The binder covers a mixed surface on a ferric siderophore reductase C-terminal domain-containing protein from Bacillales, where helices and loops present hydrophobic side chains among many arginines and lysines. It is a 123-residue nanobody, and both chains are numbered sequentially, without an antibody numbering scheme. All structures and effects described here come from computation, not experiment.

Target: MNLEQYRIEKQHGREGVPIKQLENPEVIAEVVGRYARVSDIKLESTAASLVMKRYAVMTAAAALEYYGLYEGKKDWLKEAAFHFDHFVLLEGDQMPDMDRDWKTVVFAEHLTPMVHHFSKTCKIPQRILWENIAVRMQAVFRKKAAEYPQEQLEALFIEITDPEAEWTGVDTNPFTKYLQRPESWDVIPVRETCCRLYQIKEGQEQPYCGNCPLR

Starting nanobody: EVQLVESGGGVVQPGGSLRLSCAASGFTFRYYVMYWYRQAAGIERELIASIFPNGSTNYVDSVKGRFTISRDNSENTMYLQMNSLRAEDTGLYYCASNALLGVSPDDDDDEYWGQGTLVTVSS

Predicted starting complex, target first:
């Protein structure tokens, strides 16, 4: 399995923001503010939504395939850094074997604190950020349905959406609600929340994302 | 169908100049970050320059001051002006794109690649 498909690359002397800093409000404001400027986005809340939607590819989606389907062993998040200029995750120099539940590492210890601090810093509801993550995870099931046994895909989906899950770091598993089970994996569900993309594209022929509830 | 088509490659002497073009179709060009990559023989492909929708640019140190990336959103075209060319600039030059705004639910609609144009710097 190739992690480069999820925008994860070797460091090769490049620098980035250590991912542990992406829960620091000042770092969040800098990253989101820069994203807003280079994208001509006026609202920081809209930029924060889209940053999380893209960041979920190199974190939640990558981990879902690598650990959940491919059964990979390396902890590529250890000492990882976010490289804004290319919008990639740089693998840490040390990649020990994953010695803990990968869901706890990826969610409770990283994405969950990040969702909380993005929401507070950028004034965006956590539910939008959680569904942005869920949409990218849904894409893994859709895109990889032919590459892995159906039993494995179904078991993983049940595990991720389990309302009794304790690895999320929140009281209620957001994926029970936001990671929707379609009639078949190739169907794109309509999401419950708006990712706010339309606020940038208003007045264009197709201002909404492909799964937007506002259509 | 999405297409990225590079042109402008060729043979040039050291110290010379070339201008590469990347013509894009099949997507809304103005919402994409555009990239130039290069690949020398036996080496992994490397990113050398990028340009954001607002015109902001980034370069790797080895080309900074010699190469200029630009875009014309009305023509759906990206350019790379290469000056003061050196032998080590020889390689296959690719344009690539990445949707900054995350339009596709599948993310795979967010990244496209051209087939490359060859630049050879030799006397």
């Amino acid at each position: 399995m190739n992690l480069e498909q999820y925008r994860i690359e070797k460091q090769h002397g490049r620098e980035g923001v250590p991912i542990k800093q992406l829960e620091n409000p000042e770092v969040i404001a800098e990253v989101v503010g820069r994203y807003a400027r280079v994208s001509d986005i006026k609202l920081e809340s809209t930029a924060a939504s889209l940053v999380m939607k893209r960041y979920a590819v190199m974190t939640a989606a990558a981990a879902l395939e690598y650990y959940g389907l491919y059964e990979g062993k390396k902890d590529w998040l250890k000492e990882a850094a976010f490289h804004f200029d290319h919008f990639v995750l740089l693998e840490g120099d040390q990649m020990p074997d994953m010695d803990r539940d990968w869901k706890t590492v990826v969610f409770a210890e990283h994405l969950t604190p990040m969702v909380h601090h993005f929401s507070k810093t950028c004034k965006i509801p956590q539910r939008i950020l959680w569904e942005n993550i869920a949409v990218r995870m849904q894409a893994v099931f859709r895109k990889k349905a032919a590459e892995y046994p159906q039993e494995q895909l179904e078991a993983l989906f049940i595990e991720i959406t389990d309302p009794e899950a304790e690895w999320t770091g929140v009281d209620t598993n957001p994926f029970t609600k936001y990671l929707q089970r379609p009639e078949s994996w190739d169907v794109i569900p309509v999401r419950e929340t708006c990712c706010r993309l339309y606020q940038i594209k208003e007045g264009q022929e197709q201002p909404y994302c492909g799964n937007c509830p506002l259509r | 169908e999405v297409q990225l088509v590079e042109s402008g490659g060729g043979v040039v002497q050291p110290g010379g100049s070339l201008r590469l073009s990347c013509a894009a179709s099949g997507f809304t060009f103005r919402y994409y970050v555009m990239y130039w990559y290069r690949q020398a023989a036996g080496i992994e492909r490397e990113l050398i320059a990028s340009i954001f929708p607002n015109g902001s640019t980034n370069y790797v140190d080895s080309v900074k001051g010699r190469f200029t990336i630009s875009r014309d959103n009305s023509e759906n075209t990206m350019y790379l002006q290469m000056n003061s060319l050196r032998a080590e600039d020889t390689g296959l030059y690719y344009c690539a794109s990445n949707a900054l705004l995350g339009v596709s639910p599948d993310d795979d609609d967010d990244e496209y690649w051209g087939q490359g144009t060859l630049v050879t710097v030799s006397s």

Each mutant is made from, and compared with, the best design so far, called the template.

The L101V mutant's predicted engagement with the target remains steady. This CDR3 leucine rests against the target's L197 and I200, and valine keeps both while adding L50. The hydrophobic patch seems to accept a shorter side chain, but the template keeps leucine.

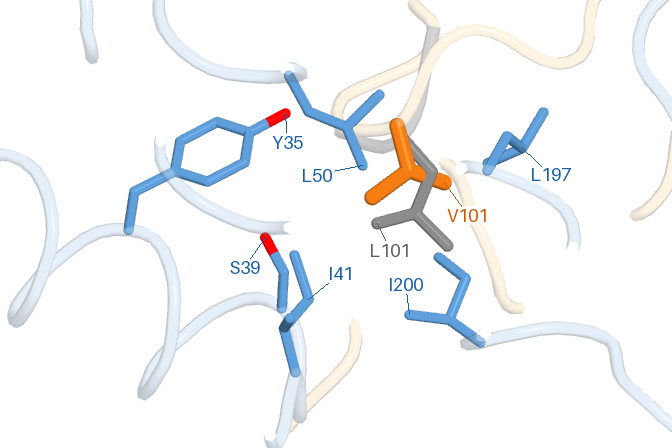
L101V, with the old side chain in gray, the new one in orange, and target residues including L50, L197 and I200 in blue. These views use one predicted model apiece and draw its polar contacts as dashes; the description keeps to bonds found in a majority of the models.

There is reason to expect that L100I makes binding neither stronger nor weaker. Isoleucine sits against the target's Y35 and S39 as leucine does, though the backbone hydrogen bond to that tyrosine disappears. The preserved packing may be enough, and the template stays as it is.

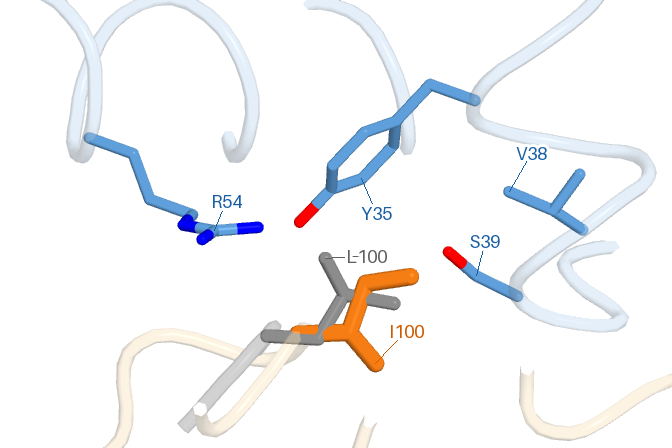
L100I beside target Y35, V38, S39 and R54.

The predicted effect of S104W on affinity is detrimental. The CDR3 serine's backbone hydrogen-bonds to target R136, whereas the mutant cannot be placed reliably on the target. Tryptophan may be too bulky for this part of the loop, though there are no dependable contacts to confirm it.

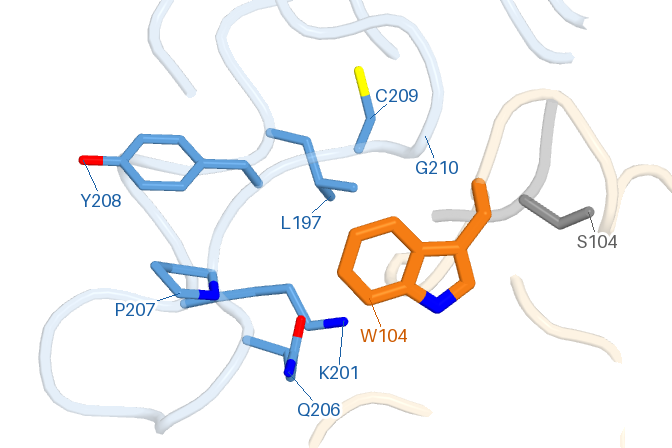
S104W with target L197, K201 and the stretch from Q206 to G210.

When L101K is introduced into the template, modelled binding weakens. Leucine lies against target L197 and I200, and with lysine no trustworthy binding arrangement emerges. Since valine is tolerated, the likely problem is putting a charge against a hydrophobic patch.

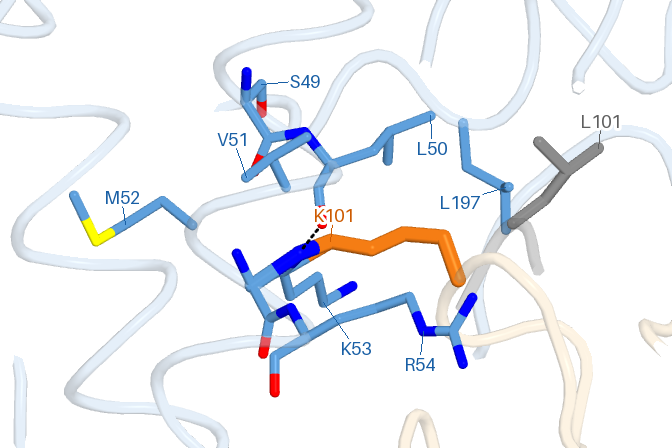
L101K with target residues S49 to R54 and L197.

The L100D mutant's engagement with the target is expected to fade. It gives up the leucine that meets target Y35 and S39, and its position on the target becomes uncertain. Set beside the tolerated isoleucine, this suggests that position 100 needs a nonpolar side chain.

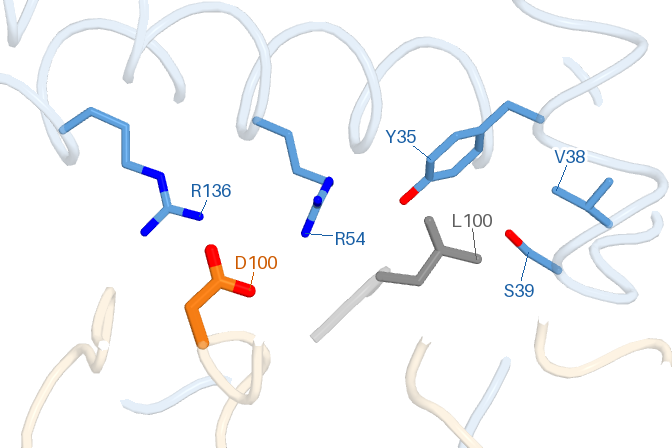
L100D laid onto the template's pose, with target Y35, V38, S39, R54 and R136.

There is reason to expect that V33L makes binding stronger. The CDR1 valine has no consistent target contact, while the longer leucine just reaches target F87. Nearby, the binder's Y35 gains hydrogen bonds to target R7 and the H86 backbone, and its F52 settles against target D85. The benefit may come from better seating of these neighbors. V33L enters the template.

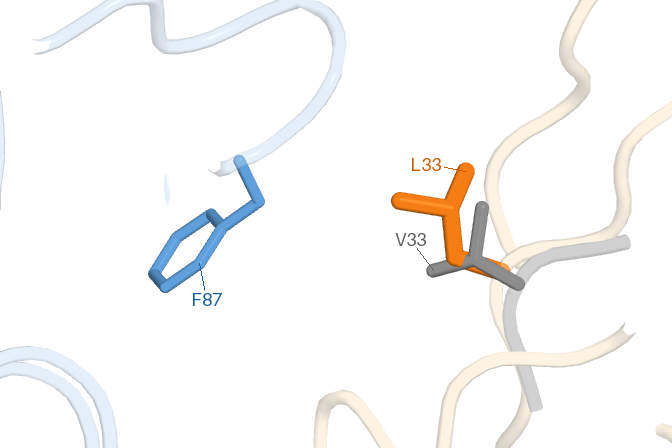
V33L next to target F87.

No effect on affinity is expected from D107Q. The CDR3 aspartate forms salt bridges with target K53 and R136 and a backbone hydrogen bond to R136, while glutamine holds no lasting contact. The binder's D108 and D110 form new salt bridges with target K53 and K143, respectively, which may make up the loss. The change is not kept.

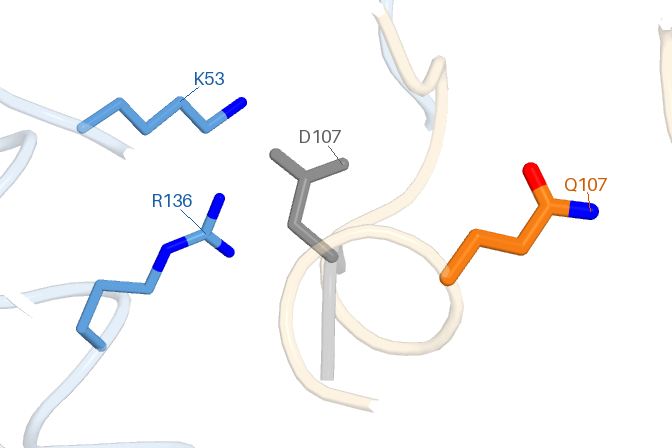
D107Q with target K53 and R136.

When Y31L is introduced into the template, predicted binding is essentially unchanged. Tyrosine and leucine both lean on target K201, so this CDR1 contact does not seem to require an aromatic ring. Tyrosine stays.

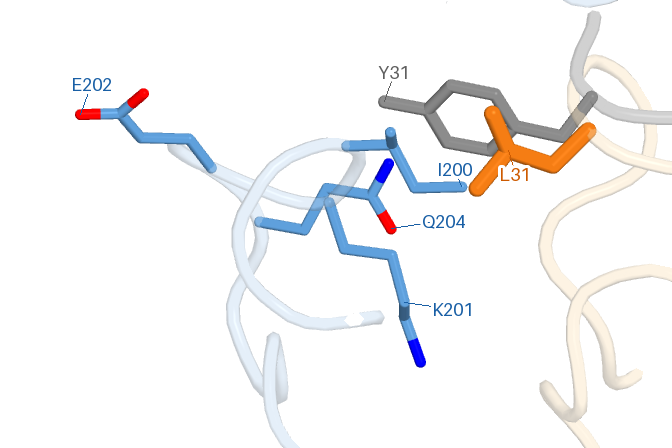
Y31L near target I200, K201, E202 and Q204.

The L101M mutant's modelled engagement with the target holds steady. In the current template, leucine touches target Y35, I41 and I200, while methionine touches L197 and I200. Like valine, it appears to suit the patch without improving on leucine, and it is not carried forward.

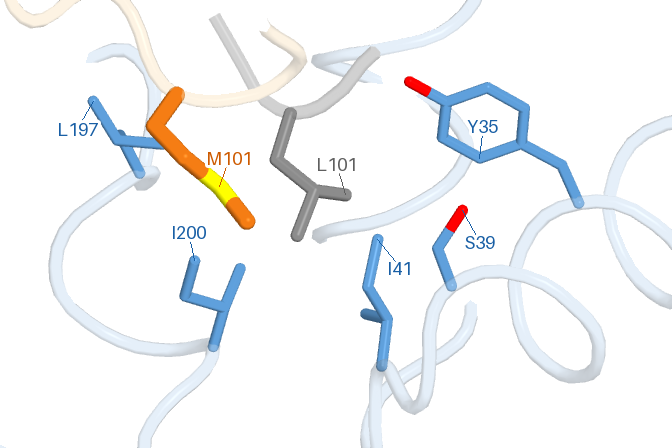
L101M among target Y35, S39, I41, L197 and I200.

P105N is expected to make binding neither stronger nor weaker. The CDR3 proline rests on target G210, and asparagine only grazes I188 and G210. The ring seems to contribute little at this position, and the template is unchanged.

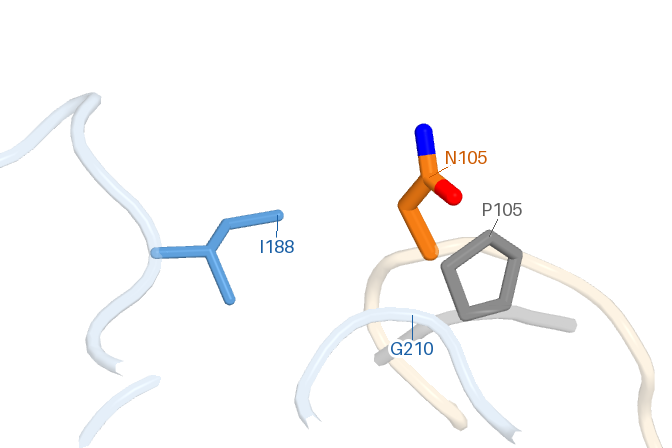
P105N with target I188 and G210.

The predicted effect of A99D on affinity is strongly beneficial. Both residues hydrogen-bond to target R54 through the backbone, so the direct contact does not explain the size of the gain. Further along CDR3, D109 gains a salt bridge with target R54 and contact with V57, and the binder's D106 gains a backbone hydrogen bond to target R142. The added negative charge plausibly suits this basic region and helps the loop settle. A99D joins V33L in the template.

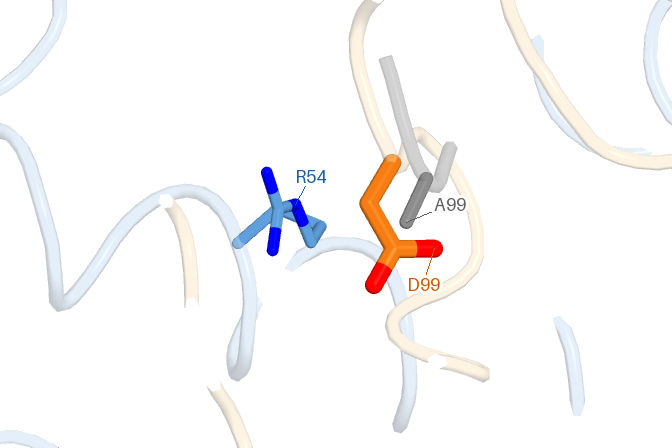
A99D beside target R54.

When D107P is introduced into the template, computed binding improves. Aspartate's salt bridge with target K53 and hydrogen bond to N211 are lost, but proline keeps the backbone hydrogen bond to target R136 and fits against I188 and G210. The loop's contacts also rearrange: the binder's D106 and D109 lose those they had just gained, while its D108 and D110 pick up contacts with target K143 and R54. Glutamine brought no gain in an earlier template, so proline's packing or rigidity probably matters more than removal of the charge. D107P is carried forward.

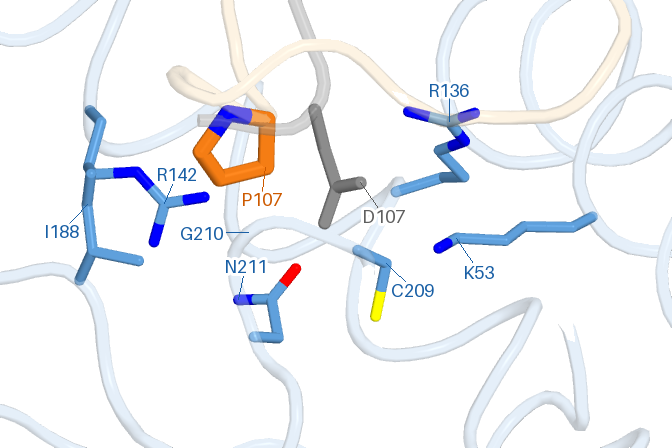
D107P with target residues including K53, R136, I188, G210 and N211.

The N54G mutant's engagement with the target is predicted to fade. The CDR2 asparagine hydrogen-bonds to the backbone of target R37 and lies against V38. Glycine retains only the bond between its own backbone and that of V38. A new contact from the binder's S56 to that valine apparently cannot replace the missing side chain.

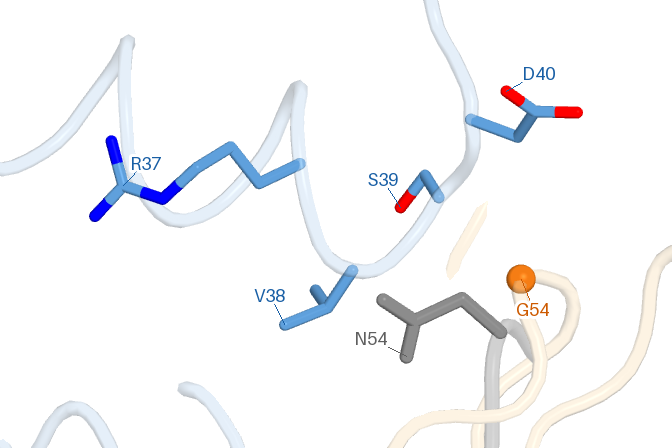
N54G along target R37, V38, S39 and D40.

There is reason to expect that R30L makes binding weaker. The CDR1 arginine sits close to the like charge of target K201, and leucine removes that pairing without making a regular contact of its own. Relieving repulsion would ordinarily help, so the contacts do not explain this result. Arginine stays.

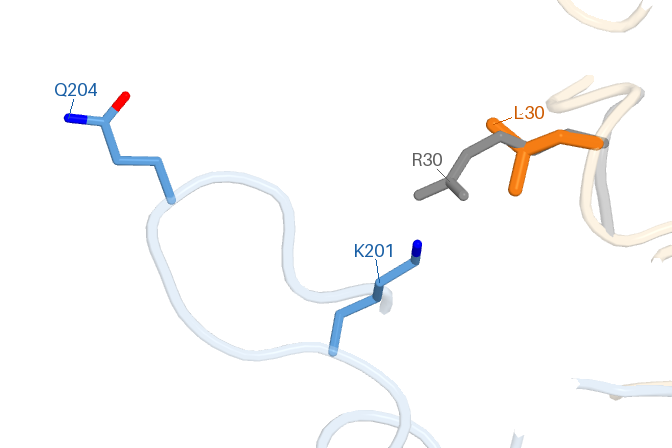
R30L near target K201 and Q204.

The computed effect of L33I on affinity is strongly detrimental. Both isomers only brush target H86 and F87, which leaves the large loss unexplained by contacts. Isoleucine branches next to the backbone, as the original valine does, and that shape may fit this position less well than leucine's.

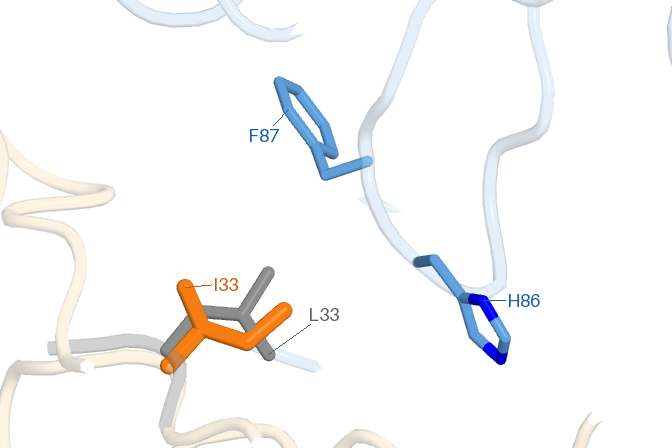
L33I beside target H86 and F87.

When N98L is introduced into the template, predicted binding is greatly weakened. The CDR3 asparagine's hydrogen bond to target R54 gives way to leucine packing against target R7 and F87. Binder residues 101 to 103 gain some contacts, but others go, including the backbone hydrogen bond from the binder's P107 to target R136. The polar link to R54 may help position the whole loop.

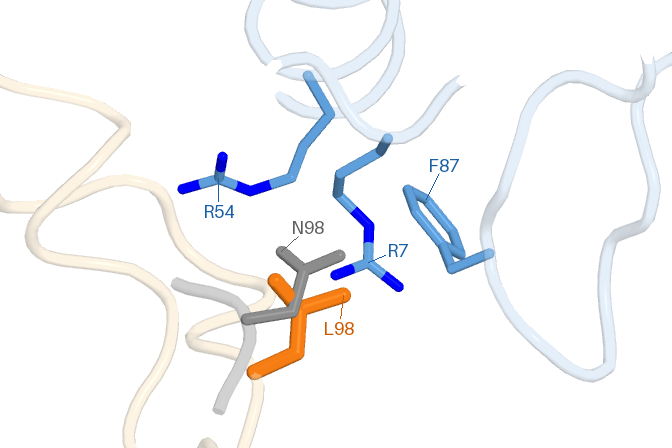
N98L with target R7, R54 and F87.

The D108V mutant's engagement with the target is expected to remain steady. The CDR3 aspartate forms a salt bridge with target R142 and both packs and hydrogen-bonds with K143. With valine the nanobody shifts, and this residue meets target Q5 and Y6 instead. The binder's Y35 loses its hold on target R7 and H86, while its S50 and F52 gain contacts with target H86 and F87. One set of contacts seems to offset the other, and the template keeps aspartate.

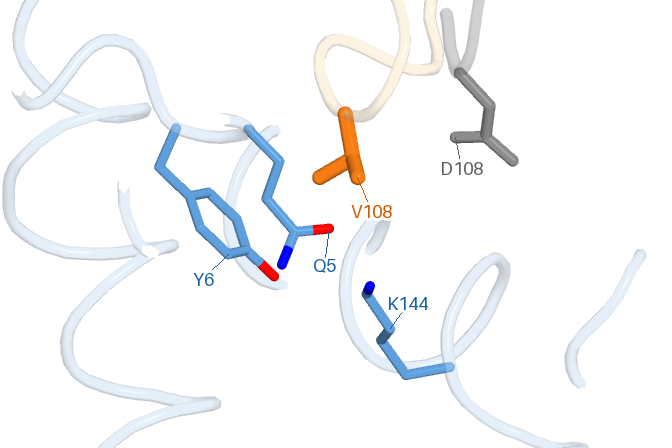
D108V with the old binder laid onto the new pose, showing target Q5, Y6 and K144.

The best design overall is V33L+A99D+D107P, which has a confidently modelled interface and is predicted to bind far better than the starting nanobody.

Final nanobody: EVQLVESGGGVVQPGGSLRLSCAASGFTFRYYLMYWYRQAAGIERELIASIFPNGSTNYVDSVKGRFTISRDNSENTMYLQMNSLRAEDTGLYYCASNDLLGVSPDPDDDEYWGQGTLVTVSS

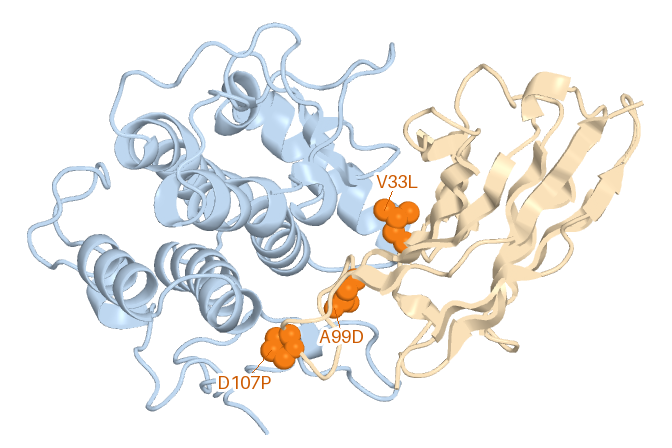
The final complex, with the target in pale blue, the binder in pale orange and the side chains of V33L+A99D+D107P as orange spheres.

The predictions favor a binder whose CDR3 answers both the hydrophobic and the basic parts of this surface. Binder positions 100 and 101 want nonpolar side chains against target Y35, F87 and I200, with some freedom of shape. Around target R54, the preference is for asparagine at binder position 98 and aspartate at 99. Proline at 107 suits target I188 and G210, while the binder's acidic D108, D110 and E111 pair with target arginines, although D108 can be replaced without a predicted loss.

Outside CDR3, the predictions favor leucine at 33 near target H86 and F87, asparagine at 54 against target R37 and V38 and, for unclear reasons, arginine at 30. Binder positions 31 and 105 tolerate the changes tried. The predictions argue against charged side chains at 100 or 101, tryptophan at 104, valine or isoleucine at 33, and removal of the hydrogen-bonding side chains at 54 and 98.